Tuning a minibinder against DNA primase TraC

A tryptophan, with its broad, flat ring, sits among the helices at the binding site on DNA primase TraC from [Eubacterium] infirmum. Facing it is a two-helix minibinder of 63 residues. Nothing here rests on binding measurements: every structure and outcome is a prediction.

Target sequence, possibly a single domain: MTKNYREEIADFFILALDEDPIEFIKGWNFSQTGSPMNSFTYKEYSGINKLYLKIIEVKNGYGDNRWLTFKQIQDKGYHLQKGAKGAKVEYYIPYDNKEKKWISFDEYNKYSRDPEFDDERFSLKQRIYTVFNASLIDGIE

Starting binder: HELTLEDIRKFRKFLEEVIRDMEEGMRIIGNYSKENIELLRILKRVLKIVRKLEKEYEEAERQ

Co-folded model of the target and the binder:
């Protein structure tokens, strides 16, 4: 059975710290670039996405914390290097089952505070998208 | 280079932020999957090791 990415992250830490915790922490800080970030929003990834992307940065020796989707790469006229491997990130988006549309978490939270809130009206749907490190992209500064 | 107390503290703070975000996300989303719970347990174990290392380096700097 193929390991899911939570198991992959767990195995990474167990193995790395069992072998040499000091060298592991030194490598973790290699990039000096800070937490992984979305290049179009300039916002840091959070939670498990932040952790997973940082692990990939460390494993591949990337010196860049910027990540872009393929659409973002195309929209800017950048070029993804041949054979570039992306990383999958996950996020949850509220869906309004009554109006049949996606809404923001801010809008969802507004409804959830209403005493008349119908918890069957809204669903939290997982979305998975692929992002590529800036080191794999030609034309980006 | 030599591992510094600052390096250890950066890593500890990063782990603390991730754990906080994961716990908050699990609470909001309700996704208490076996995989999420197991990963969180492992990260907390890593954090404990890092905190011990931090204390050791703090004491060594006072010598």
């Amino acid at each position: 059975m193929t390991k899911n990415y939570r198991e992959e992250i767990a195995d990474f830490f167990i193995l790395a710290l069992d072998e040499d915790p000091i060298e592991f922490i030194k490598g973790w800080n290699f990039s000096q670039t800070g937490s992984p970030m979305n290049s179009f929003t300039y916002k840091e990834y959070s939670g498990i996405n932040k952790l997973y992307l940082k692990i990939i940065e460390v494993k591949n020796g990337y010196g860049d914390n910027r990540w872009l989707t393929f659409k973002q790469i195309q929209d800017k006229g950048y070029h993804l290097q041949k054979g570039a491997k992306g990383a999958k990130v996950e996020y949850y988006i509220p869906y309004d089952n009554k109006e049949k549309k996606w809404i923001s978490f801010d809008e969802y939270n507004k409804y959830s505070r209403d005493p008349e809130f119908d918890d069957e009206r809204f669903s939290l749907k997982q979305r998975i998208y692929t992002v590529f490190n800036a080191s794999l992209i030609d034309g980006i500064e | 280079h030599e591992l510094t107390l600052e390096d250890i503290r950066k890593f500890r703070k990063f782990l603390e932020e991730v754990i906080r975000d994961m716990e908050e996300g699990m609470r909001i989303i309700g996704n208490y999957s076996k995989e999420n719970i197991e990963l969180l347990r492992i990260l907390k174990r890593v954090l404990k090791i890092v905190r011990k290392l931090e204390k050791e380096y703090e004491e060594a700097e006072r010598q």

Each mutant is built on the best design so far, the template, and compared with it. Mutations are always in the binder.

What does F14M do to a first-helix position that rests against the target's tryptophan, W28, and its K50, L51 and K54? Result: the modelled interface deteriorates. Methionine keeps only W28, so the ring's breadth probably helps span this patch.

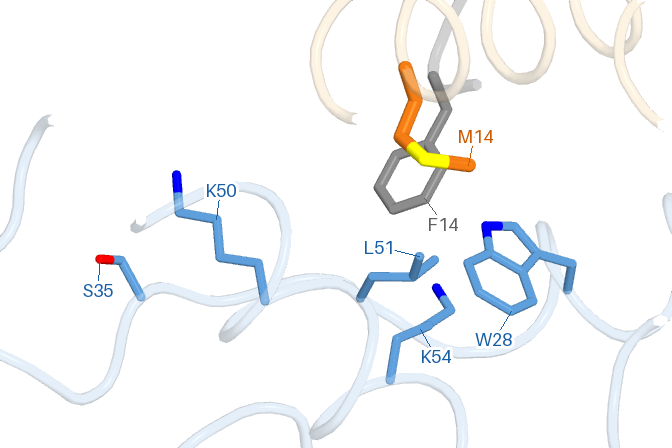
F14M near target W28, K50, L51 and K54, with the old side chain gray, the new one orange and the target blue. The close-ups each come from a single predicted structure, whose polar contacts are dashed; a bond that most other predictions lack is treated as absent in the text.

What about D7R with M22Q, where D7 has a backbone hydrogen bond with target N29 and M22 lies against target G47? Result: the pair is predicted to diminish binding. Arginine bonds to the target's K26 backbone and other binder residues reach target F30, but glutamine only grazes the surface.

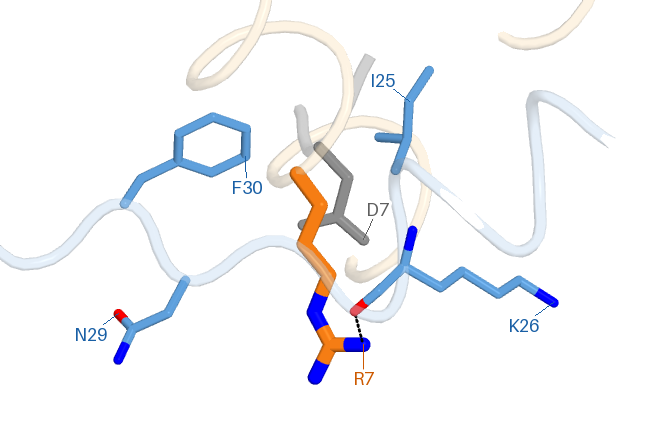
D7R with target I25, K26, N29 and F30.

How does M22Q fare alone, replacing that methionine beside target G47? Result: again the modelled interface deteriorates. Glutamine merely brushes target R6 and I48, suggesting that this spot prefers a nonpolar chain. This mutation could explain the previous loss too.

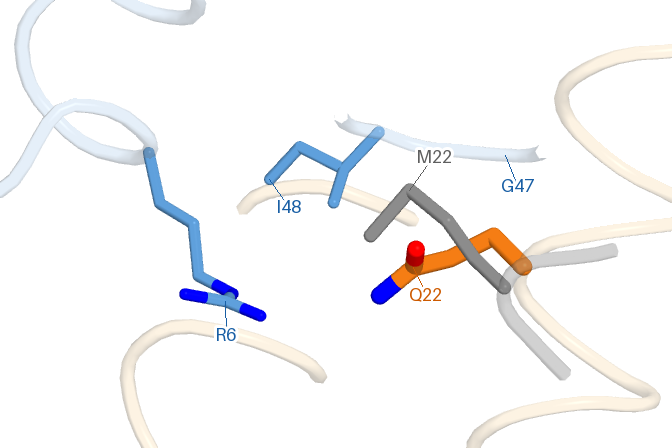
M22Q with target R6, G47 and I48.

What happens with F14V and I28M, changing the ring against target W28 and an isoleucine that skims target F105 and L124? Result: the modelled interface deteriorates sharply. The binder can no longer be placed with confidence. Given F14M, the small valine is the likelier cause, though neither mutation is tested alone.

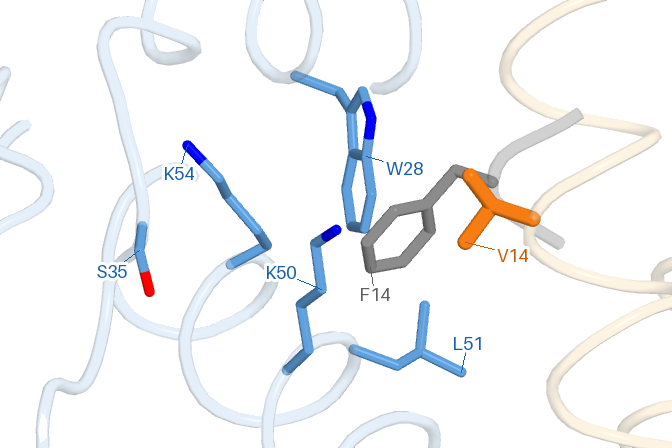
F14V with target W28, K50, L51 and K54.

What follows from L3E and E35R, when L3 touches target I22, I25 and K26, and E35 lies against target R6, near the like-charged E7? Result: predicted binding holds steady. Glutamate loses the leucine's contacts and arginine hardly engages, but binder T4 takes over at I22 and K26, perhaps compensating.

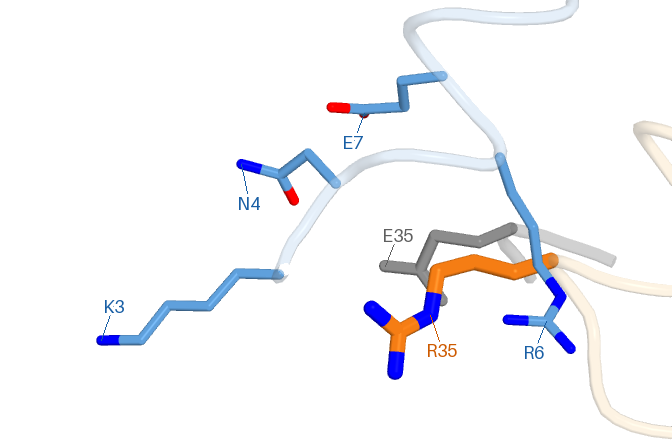
E35R with target K3, N4, R6 and E7.

How does N31L affect a loop residue that hydrogen-bonds to target Y92? Result: the modelled interface is about as good as before. Leucine leans on the tyrosine, apparently an even trade of polar for nonpolar contact.

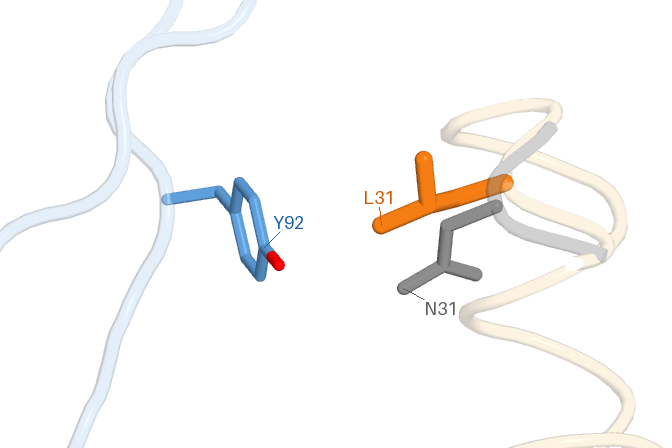
N31L beside target Y92.

What if F11L and I42V shrink the residues covering target F24, I25 and W28, and target A10 and I14, respectively? Result: predicted binding changes little. Leucine loses F24 but holds the rest, and valine keeps its partners. Smaller hydrophobic chains seem adequate here, but the template stays.

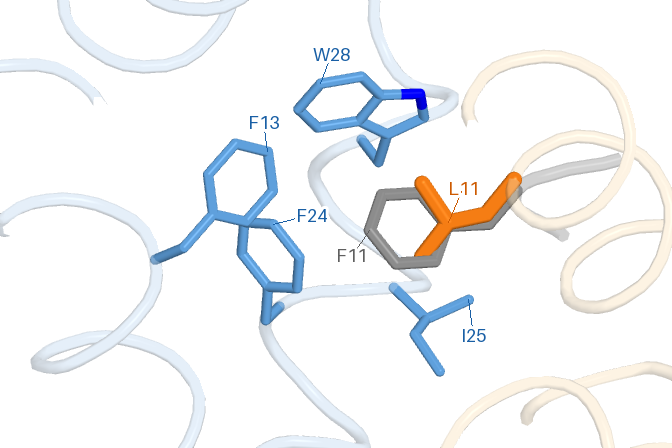
F11L with target F13, F24, I25 and W28.

And D7A with F11H, altering the link to target N29 and that same ring over target F24, I25 and W28? Result: this mutant is predicted to diminish binding. Alanine makes no lasting contact, while histidine touches I25 and W28, as leucine did. Its polarity may suit that greasy patch poorly, though D7A could also contribute.

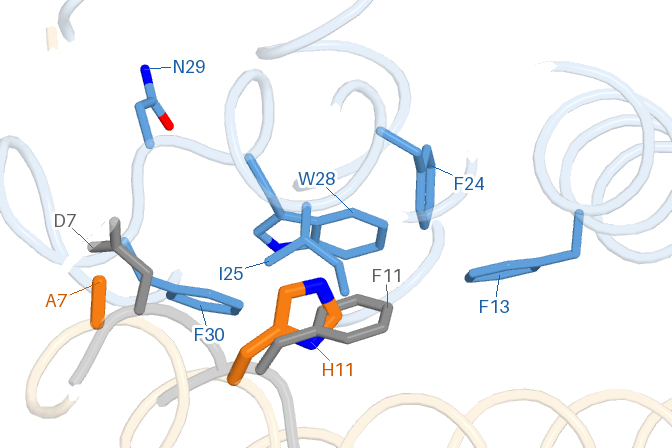
F11H and D7A with target F24, I25, W28 and N29.

What do D21L and I29V do, given that D21 hydrogen-bonds to the target's G47 backbone and I29 meets target Y92 and L124? Result: the modelled interface deteriorates. Valine retains both partners, while leucine touches G47 without bonding to it. The missing hydrogen bond is a plausible cause, but is not isolated.

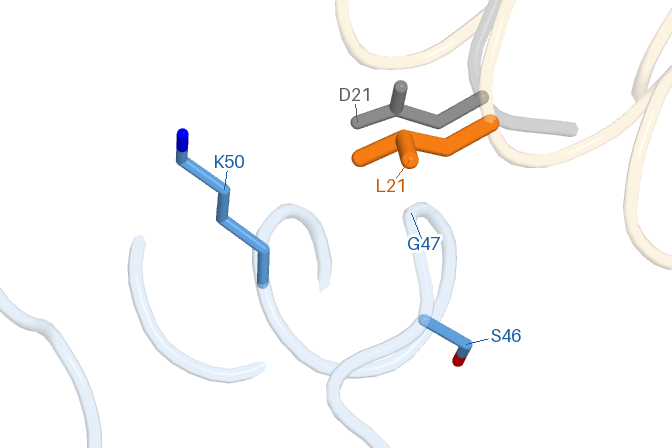
D21L with target S46, G47 and K50.

What comes of L15M and E17D, where L15 has no stable target contact and E17 forms a salt bridge with target K50? Result: the modelled interface improves, and this mutant becomes the template. Methionine reaches target F13, binder I28 settles against target F105, and the shorter aspartate only brushes K50. The added hydrophobic contact may outweigh the lost bridge, though neither mutation can take sole credit.

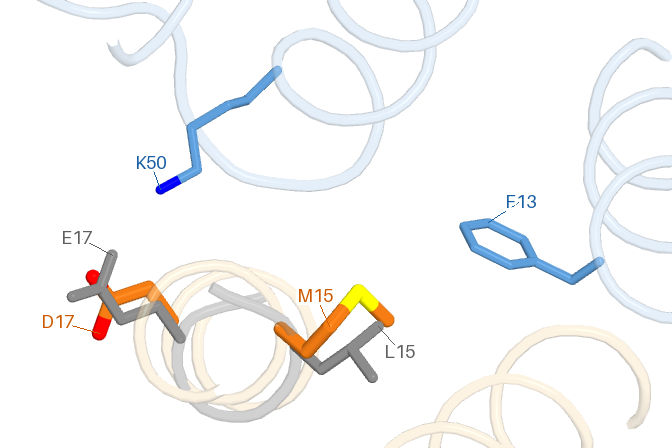
E17D and L15M with target F13 and K50.

Does R45K matter, at a second-helix position that grazes target L17 and D18? Result: predicted binding is essentially unchanged. Lysine keeps the charge but makes no lasting contact, and there was probably little to lose.

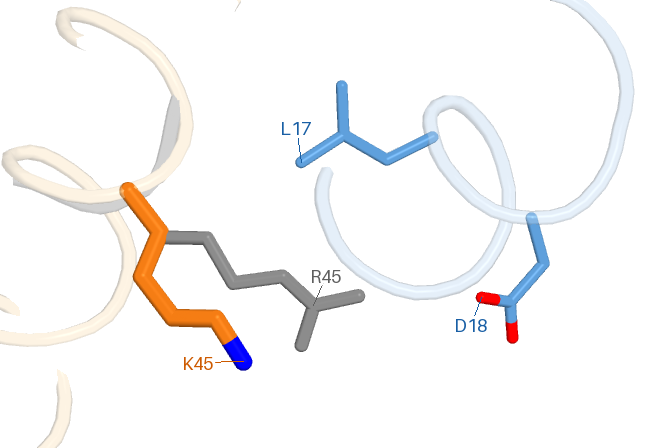
R45K with target L17 and D18.

How about F11Q with D17L, replacing the ring on target F24, I25 and W28 and the aspartate near target K50? Result: the pair is predicted to diminish binding greatly. No reliable binding arrangement emerges. A polar amide on the hydrophobic patch would fit the F11H result, but removing the negative charge near K50 may also hurt.

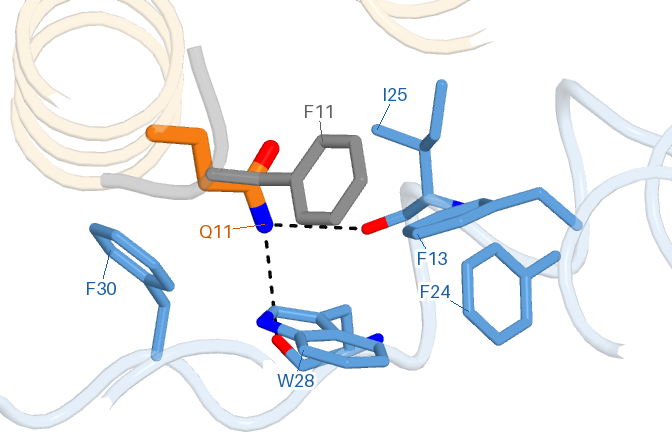
F11Q with target F13, F24, I25, W28 and F30.

What does V46F do where valine touches target F13 and L17? Result: it is predicted to boost binding, and joins the template. Phenylalanine keeps both partners and extends to target A16, P21 and F24, apparently filling a hydrophobic hollow that valine left partly empty.

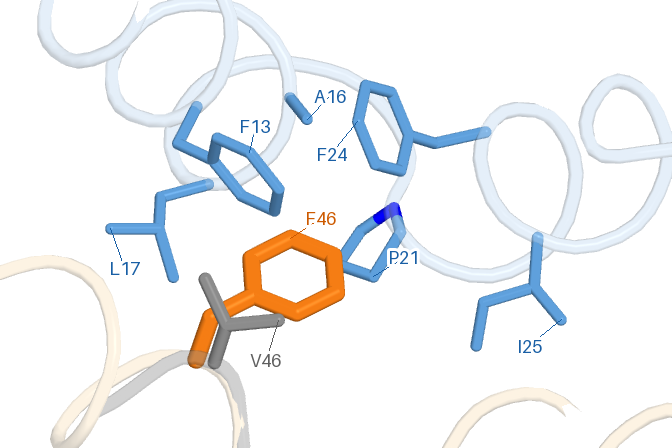
V46F with target F13, A16, L17, P21, F24 and I25.

Does K10Q change things, with the template's lysine lying along target F30? Result: the modelled interface neither gains nor loses appreciably. Glutamine also touches F30, so the contact seems not to need a charge.

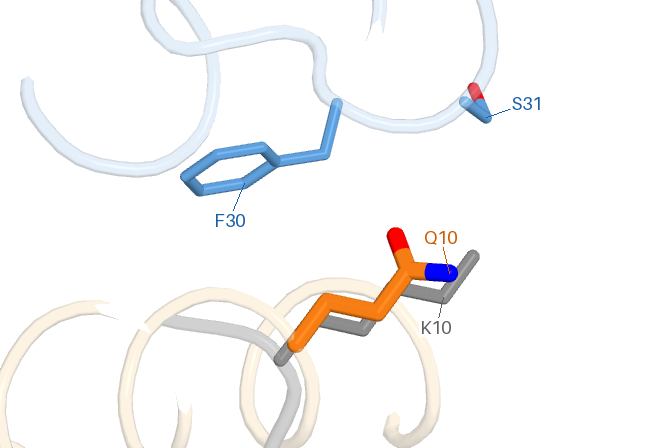
K10Q with target F30 and S31.

What if K10Q, beside target F30, is paired with E35Q, which neutralizes the glutamate against target R6 and near E7? Result: predicted binding stays level. Binder Q10 adds a hydrogen bond to the target's S31 backbone, and Q35 keeps R6 without the like-charge pairing. The contacts do not explain why this brings no gain.

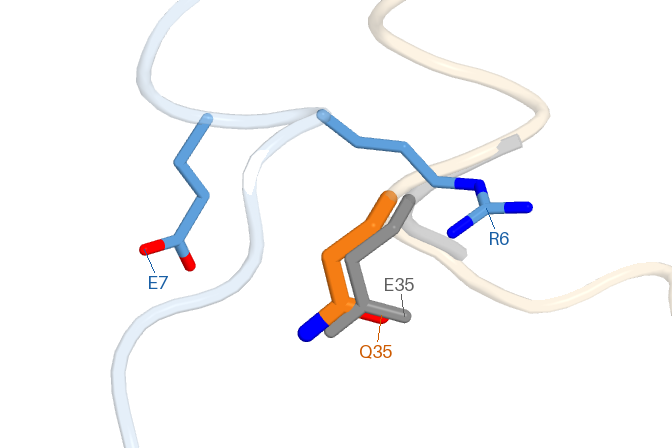
E35Q with target R6 and E7.

What happens with G25H and I29Q, where the glycine has no regular partner and the isoleucine meets target Y92 and L124? Result: the modelled interface improves, making this the template. Histidine reaches target S46 and glutamine keeps the isoleucine's partners. The new contact may help, as may removing a flexible glycine from a helix, but the two mutations are not separated.

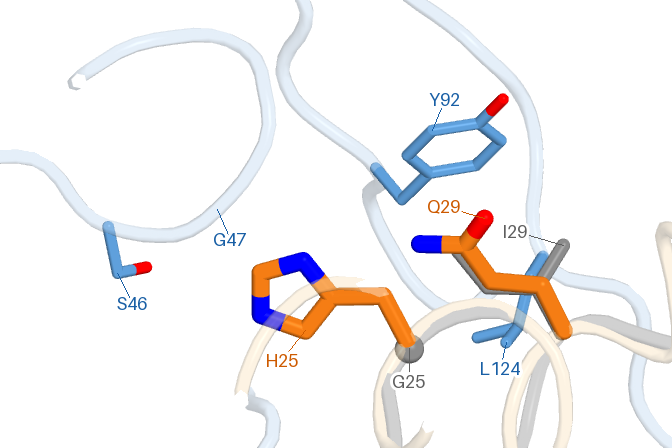
I29Q and G25H with target S46, G47, Y92 and L124.

The best design overall carries L15M, E17D, G25H, I29Q and V46F. Its interface is confidently modelled, and it is predicted to bind far better than the start.

Final binder: HELTLEDIRKFRKFMEDVIRDMEEHMRIQGNYSKENIELLRILKRFLKIVRKLEKEYEEAERQ

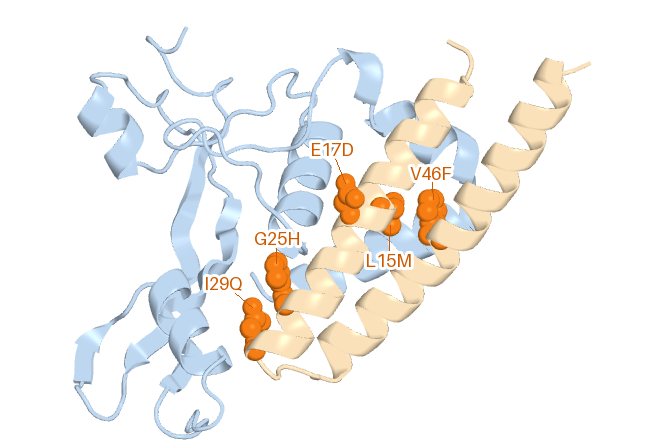
The final complex, target pale blue and binder pale orange, with side chains that differ from the start as orange spheres.

The predictions favor a binder that covers the target's hydrophobic helical face. That means phenylalanine at binder position 14 against target W28 and L51, phenylalanine or leucine at 11 over target I25 and W28, and a large ring at 46 between target F13 and F24. Binder L39 and L43, never varied, extend this surface, and M15 reaches target F13.

Along the target's S46 and G47 loop, the best model has a hydrogen-bonding aspartate at binder position 21, methionine at 22 and histidine at 25. Binder positions 10, 31, 35 and 45 look tolerant, and the salt bridge to target K50 appears dispensable. The changes to avoid are trading binder F14 for a slimmer side chain, putting glutamine at 22 and, less certainly, making 11 polar or giving up the hydrogen bond at 21.